# Fitting a nanobody to the helix and strand of RraB

How can one binder satisfy a surface that is both greasy and acidic? This site on the ribonuclease E inhibitor RraB from Rhodobacterales mixes aromatic and aliphatic side chains with carboxylates, spread over helix, strand and loop. Covering nonpolar groups is generally favorable, but covering a carboxylate or backbone amide costs energy unless a new partner replaces the displaced water.

Target sequence: MSWDYEFQKNVTAVTLKELRDSGDLATGAQVTLDLEFLPTDTADADACAKALRTFGYEVEIHEDGMIAASIGNVPLTLEGVWQQEERATKIALDRGYEPDGWGFWEP

Starting nanobody: QVQLQESGGGLVQPGGSLRLSCAASGSISRNPVMGWYRQAPGKQREPVAISFISGTTLYAEPVKGRFTISRDNAQNKVYLQMNSLKPEDTAVYYCWLYQGVRSSNSWGQGTQVTVSS

Residues are numbered sequentially along each chain, without an antibody numbering scheme. All structures and binding outcomes here are computed, and none has been checked by experiment. Each mutant is built on and compared with the baseline, the best design up to that point.

## CDR3 and the target's C-terminal loop

The binder's Arg102, in CDR3, only grazes the target's Phe104 and Trp105. What does Arg102Tyr do? Predicted affinity is essentially unchanged, and the baseline stays. The tyrosine finds no lasting contact, suggesting that a marginal interaction is lost and nothing gained.

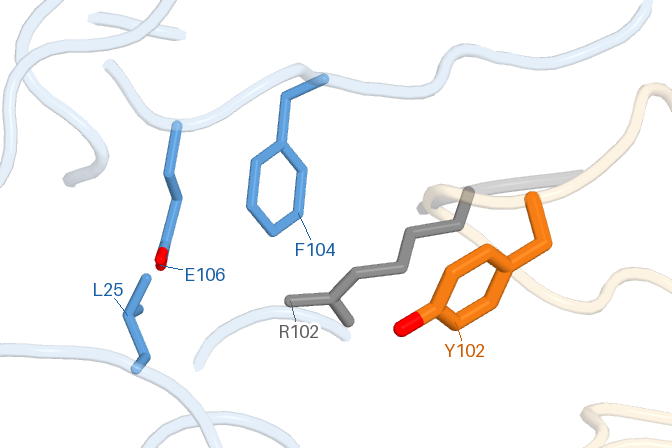
Arg102Tyr near the target's Leu25, Phe104 and Glu106, with the old side chain gray, the new one orange and target residues blue. Here and below, any dashes link polar atoms that lie close in one sampled model; the text follows the consensus of the predictions, so the two can differ.

What if Arg102Gly removes that side chain altogether? The mutation is predicted to be tolerated but is not adopted. Glycine just brushes the target's Gly103, so the arginine apparently contributes little in this design.

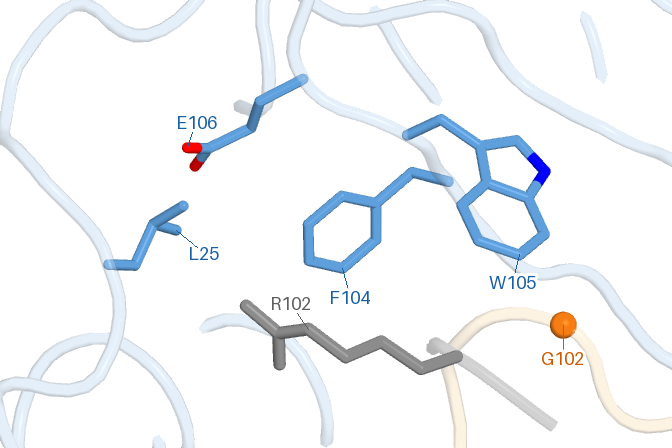
Arg102Gly with the target's Leu25, Phe104, Trp105 and Glu106.

## CDR2 and the helical face

The binder's Leu58, in CDR2, rests against Phe7, Asn10, Val11 and Val14 of the target helix. How does Leu58Phe fare? Predicted affinity decreases, and leucine stays. The mutant cannot be placed reliably on the target, so its contacts are unknown. A rigid ring may be too bulky where a branched side chain fits.

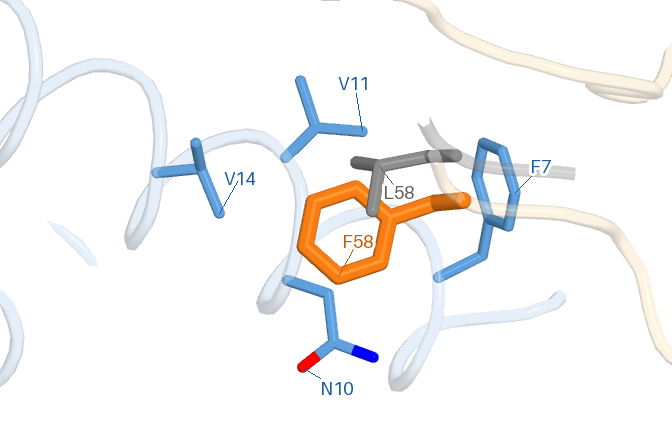
Leu58Phe with the target's Phe7, Asn10, Val11 and Val14.

The binder's Phe52 covers the target's Val11, Val14, Thr15 and Glu18, while its Gly100, in CDR3, lightly touches the target's Trp102. What follows from Phe52Asn together with Gly100His? The pair is predicted to be damaging and is discarded. No dependable binding pose emerges. Lost nonpolar packing at 52 or added bulk at 100 could be responsible, and this mutant cannot separate them.

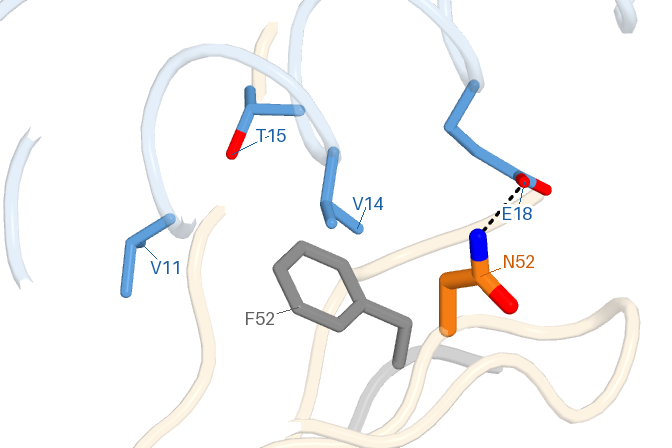
Phe52Asn with the target's Val11, Val14, Thr15 and Glu18.

The binder's Tyr59 makes only glancing contact with the target's Phe7. Does Tyr59Thr matter? Predicted affinity holds steady, as does the baseline. Threonine makes the same faint contact, consistent with a position on the margin of the interface.

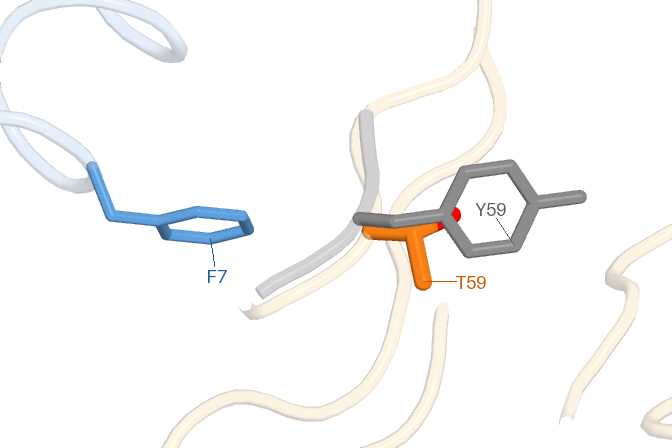
Tyr59Thr with the target's Phe7.

## CDR3 beside the target's strand

The binder's Gly100 has no side chain and only skims the target's Trp102. What does Gly100Ala change? Predicted affinity increases, and this mutant becomes the baseline. Alanine packs against Trp102 and forms a backbone-to-backbone hydrogen bond with the target's Phe104. Nearby, the binder's Ser103 gains a hydrogen bond to the target's Asp34 and packing on its Gly103. The methyl group probably fills a small gap while restricting the flexibility that glycine gives the loop.

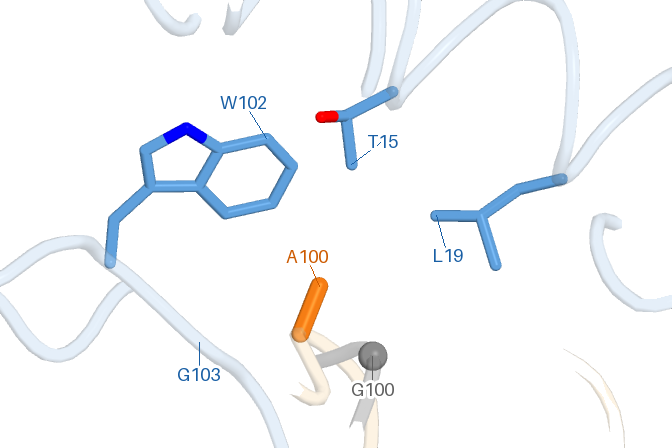
Gly100Ala with the target's Thr15, Leu19, Trp102 and Gly103.

## CDR2 and CDR1 along the helix and its acidic edge

What happens when Phe52Ala removes the binder's ring from the target's Val11, Val14, Thr15 and Glu18? The mutation is predicted to be damaging, so phenylalanine remains. Alanine reaches only Glu18. The binder's Ile50 and Leu58 pick up packing on Val11 and Val14, respectively, but this apparently cannot replace the ring's broad coverage.

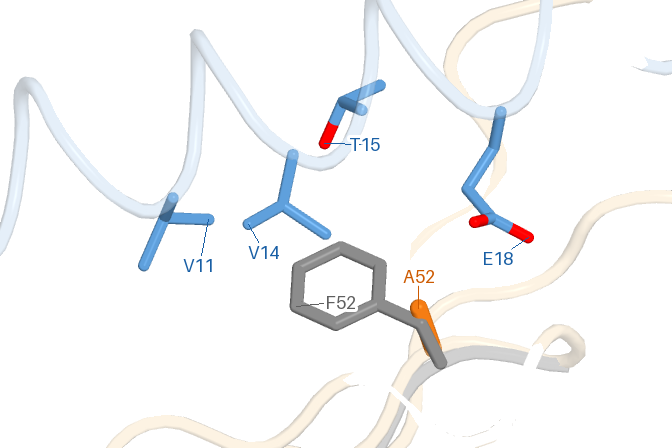
Phe52Ala with the target's Val11, Val14, Thr15 and Glu18.

The binder's Ile53 grazes the target's Glu18, and its Ser54 hydrogen-bonds to that glutamate through both backbone and side chain. How do Ile53Tyr and Ser54Asp perform together? Predicted affinity decreases, and neither is kept. Both new residues make backbone hydrogen bonds to Glu18, but the serine's side-chain bond is gone, and Asp54 lies close to the target's Glu18 and Asp21. Repulsion between carboxylates is a plausible cause, though the tyrosine's effect is not isolated.

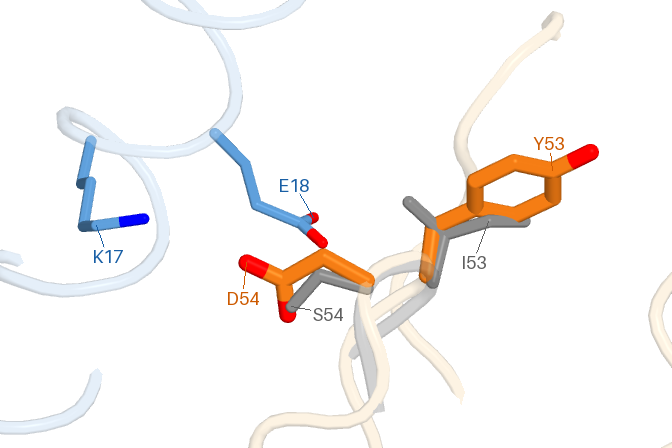
Ser54Asp and Ile53Tyr with the target's Lys17 and Glu18.

In CDR1, the binder's Arg30 forms a salt bridge with the target's Asp24. What is the effect of Arg30His? It is predicted to be tolerated, leaving the baseline in place. Histidine hydrogen-bonds to Asp24 and packs against it. These contacts may compensate, or the salt bridge may be worth little to begin with.

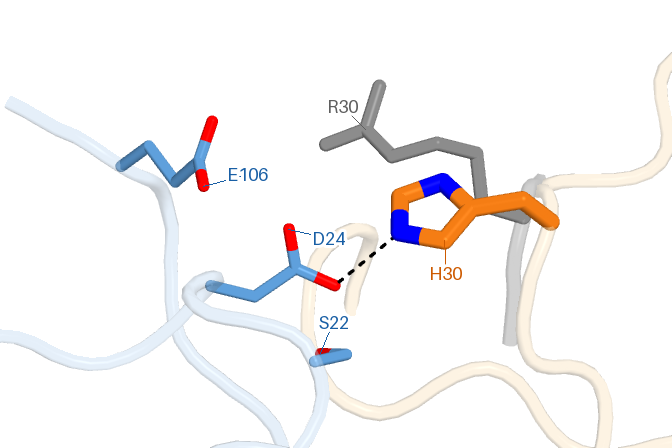
Arg30His with the target's Ser22, Asp24 and Glu106.

The binder's Asn31 lightly touches the target's Ser22 and Asp24, while Ser54 holds the target's Glu18. What about Asn31Asp combined with Ser54Asp? This mutant is predicted to be damaging and is set aside. Asp54 makes a salt bridge with the target's Lys17 and keeps packing and a backbone bond with Glu18, to which the binder's Ile53 adds a backbone bond. However, Asp54 sits near the like charges of Glu18 and Asp21, and Asp31 near that of Asp24. Repulsion probably outweighs the gains, although neither mutation can be blamed individually.

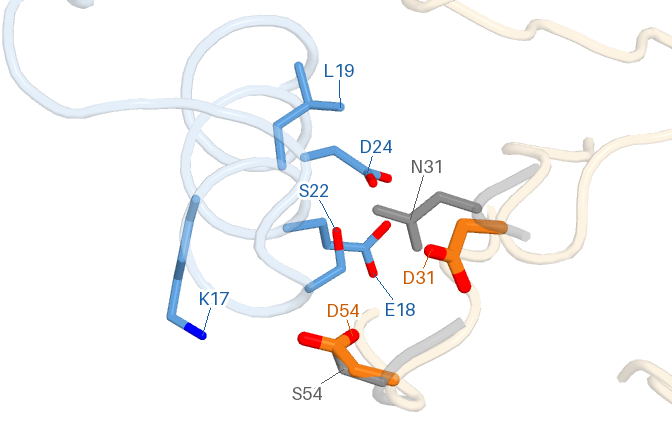
Ser54Asp and Asn31Asp with the target's Lys17, Glu18, Leu19, Ser22 and Asp24.

Ser54His also replaces the binder's serine that hydrogen-bonds to the target's Glu18. How does it compare? Predicted affinity decreases, and serine stays. Histidine packs against Glu18 but makes neither hydrogen bond. Every replacement tried here loses the side-chain bond, which suggests that the small hydroxyl matters in its own right, beyond avoiding negative charge.

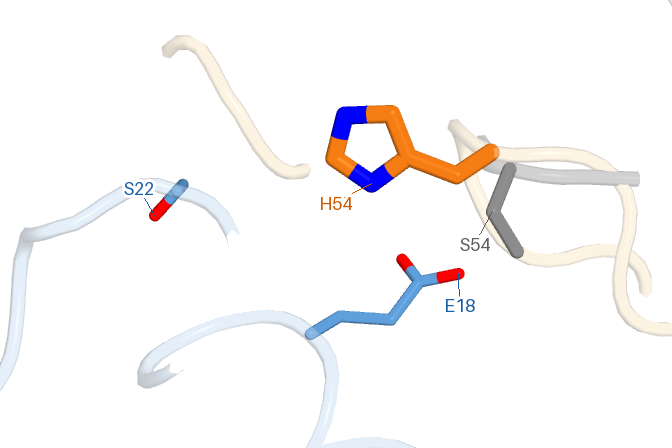
Ser54His with the target's Glu18 and Ser22.

In this baseline, the binder's Leu58 contacts the target's Phe7, Asn10 and Val11, and its Arg102 brushes the target's Phe104 and Trp105. What comes of pairing Leu58Phe with Arg102Lys? Predicted affinity decreases sharply, and the pair is dropped. The modelled complex is too uncertain to interpret. Leu58Phe is the likelier culprit, given its earlier result alone.

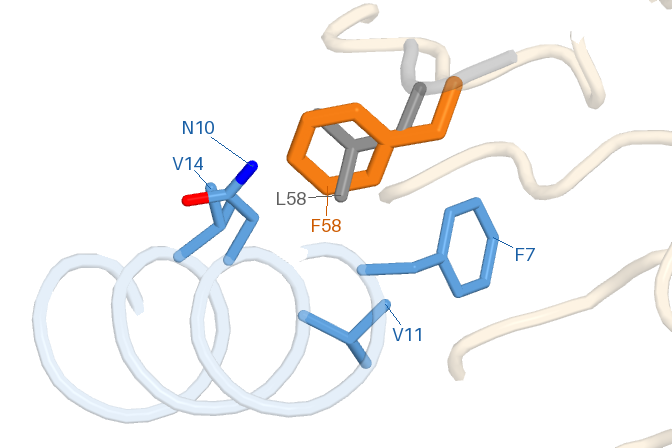
Leu58Phe with the target's Phe7, Asn10, Val11 and Val14.

## CDR3 and its neighbors across the interface

What does Arg102Lys do by itself, replacing the binder's light contact with the target's Phe104 and Trp105? It is predicted to be tolerated and is not carried forward, which points further to Leu58Phe in the preceding pair. Lysine packs on Trp105 and makes a backbone-to-backbone hydrogen bond with Phe104. Extra contacts evidently need not bring a predicted gain.

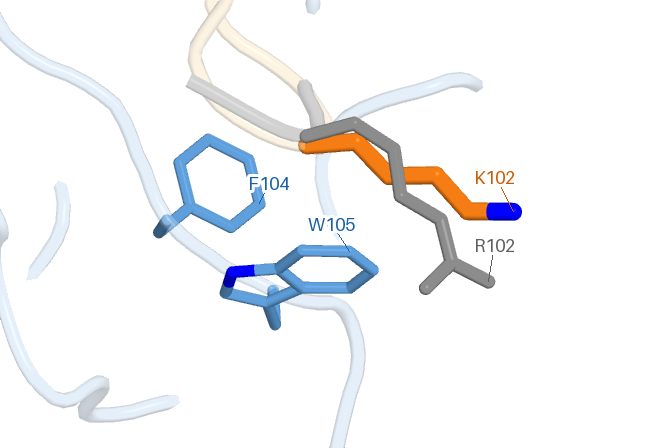
Arg102Lys with the target's Phe104 and Trp105.

The binder's Ala100 packs on the target's Trp102 and shares a backbone hydrogen bond with its Phe104. How does Ala100Leu fare? It is predicted to be severely damaging, so alanine is retained. No trustworthy pose is found. The space probably admits a methyl group but little more, a reading that also fits the earlier mutant containing histidine here.

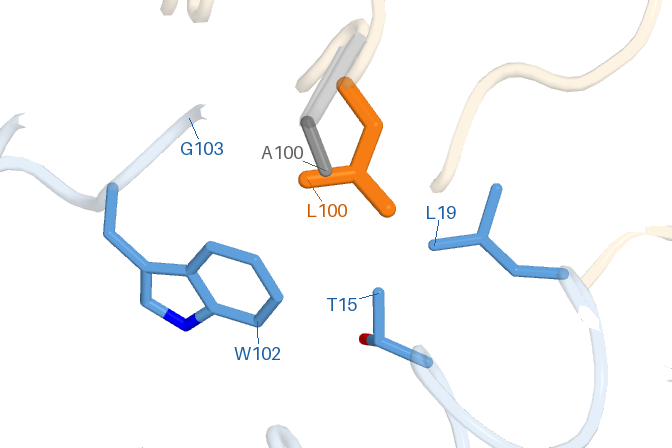
Ala100Leu with the target's Thr15, Leu19, Trp102 and Gly103.

Back in CDR2, Phe52His swaps rings over the target's Val11, Val14, Thr15 and Glu18. What is the result? Predicted affinity decreases steeply, and the baseline stands. The binder's placement becomes uncertain. Taken with the alanine and asparagine mutants, this suggests that the patch needs a side chain both large and nonpolar, and that aromaticity alone is insufficient.

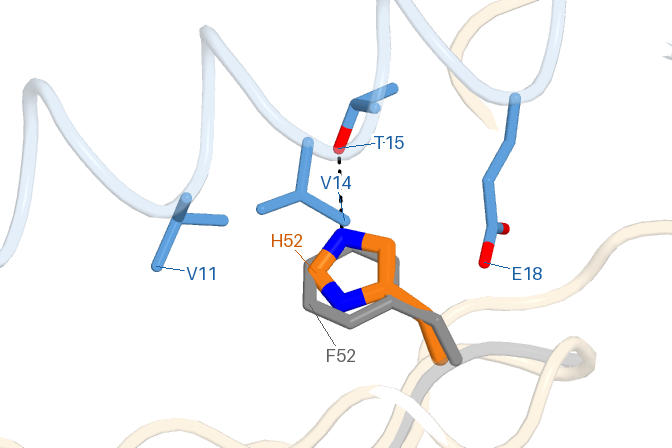
Phe52His with the target's Val11, Val14, Thr15 and Glu18.

The binder's Ser103 packs on the target's Gly103 and hydrogen-bonds to its Asp34 and the backbone of its Phe104. What does Ser103Pro do? Predicted affinity increases greatly, making this the new baseline. Proline gives up those hydrogen bonds and lies against the target's Gly103, Phe104 and Trp105. Its nonpolar ring probably suits this aromatic surface, and its constrained backbone may hold CDR3 in a shape ready to bind.

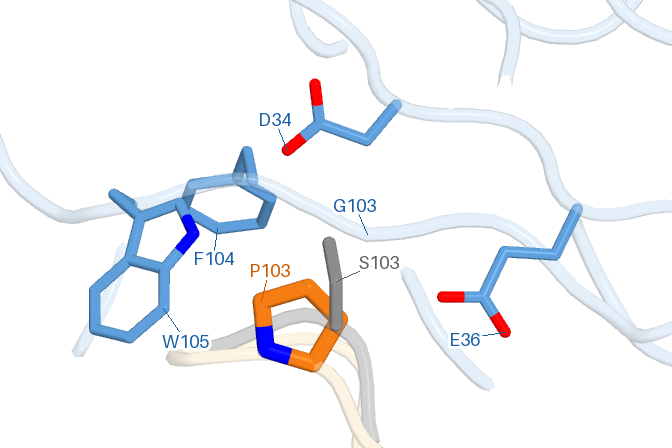
Ser103Pro with the target's Asp34, Glu36, Gly103, Phe104 and Trp105.

The binder's Arg30 now only grazes the target's Asp24, while its Asn105 packs against the target's Asp100 and hydrogen-bonds to that residue's backbone. How do Arg30Lys and Asn105Ser act together? The pair is predicted to be strongly advantageous, and both enter the baseline. Lys30 has no persistent target contact, and Ser105 hydrogen-bonds to the side chain of Asp100. A compact hydroxyl may suit that carboxylate, but neither mutation is tested alone, and the contacts do not explain the size of the gain.

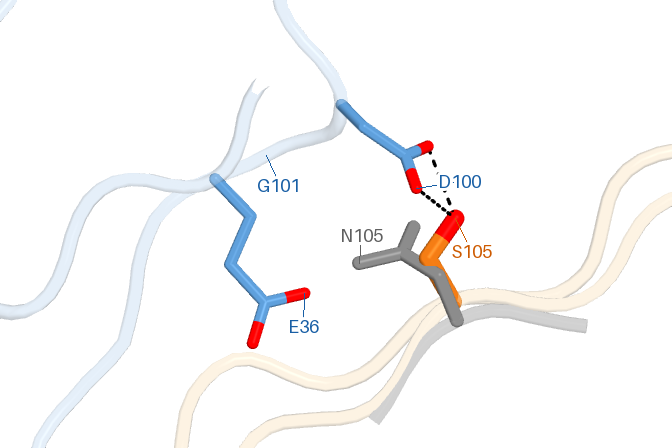
Asn105Ser with the target's Glu36, Asp100 and Gly101.

## The assembled interface

The best design carries Arg30Lys, Gly100Ala, Ser103Pro and Asn105Ser. Its predicted affinity is far above that of the start, and its interface is modelled with confidence.

Final nanobody: QVQLQESGGGLVQPGGSLRLSCAASGSISKNPVMGWYRQAPGKQREPVAISFISGTTLYAEPVKGRFTISRDNAQNKVYLQMNSLKPEDTAVYYCWLYQAVRPSSSWGQGTQVTVSS

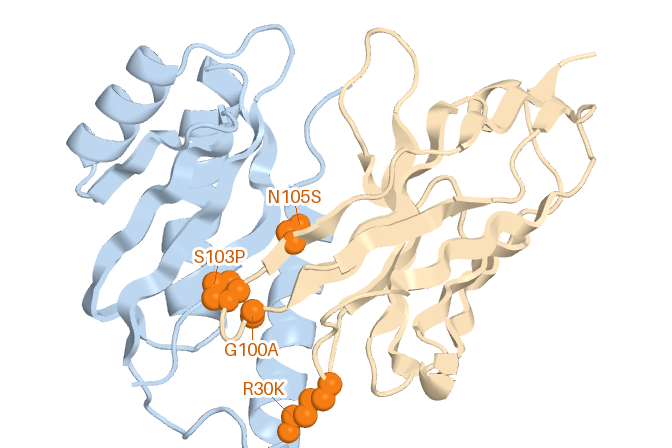
The whole final complex, with the target pale blue, the binder pale orange and side chains that differ from the start shown as orange spheres.

Along the target helix, the predictions favor close nonpolar packing: a phenylalanine at binder position 52 over Val11 and Val14, and a leucine at 58 beside Phe7. They also favor serine at binder position 54 as a hydrogen-bond partner for the target's Glu18.

Along the target's strand and following loop, they favor a compact CDR3, with the binder's Ala100 against Trp102 and its Pro103 against Gly103, Phe104 and Trp105. The binder's Ser105 and Trp107 hydrogen-bond to the target's Asp100. Its Tyr98 and Val101 add packing, and its Arg45 pairs with the target's Glu98, though these positions and Trp107 are never varied. Binder positions 30, 59 and 102 appear permissive where tested, although Arg102 forms a salt bridge with the target's Glu106 in the final model.

The predictions argue against a smaller or more polar residue at binder position 52, a ring at 58, bulk at 100 and loss of the hydroxyl at 54. More tentatively, they disfavor new carboxylates facing the target's Glu18, Asp21 and Asp24.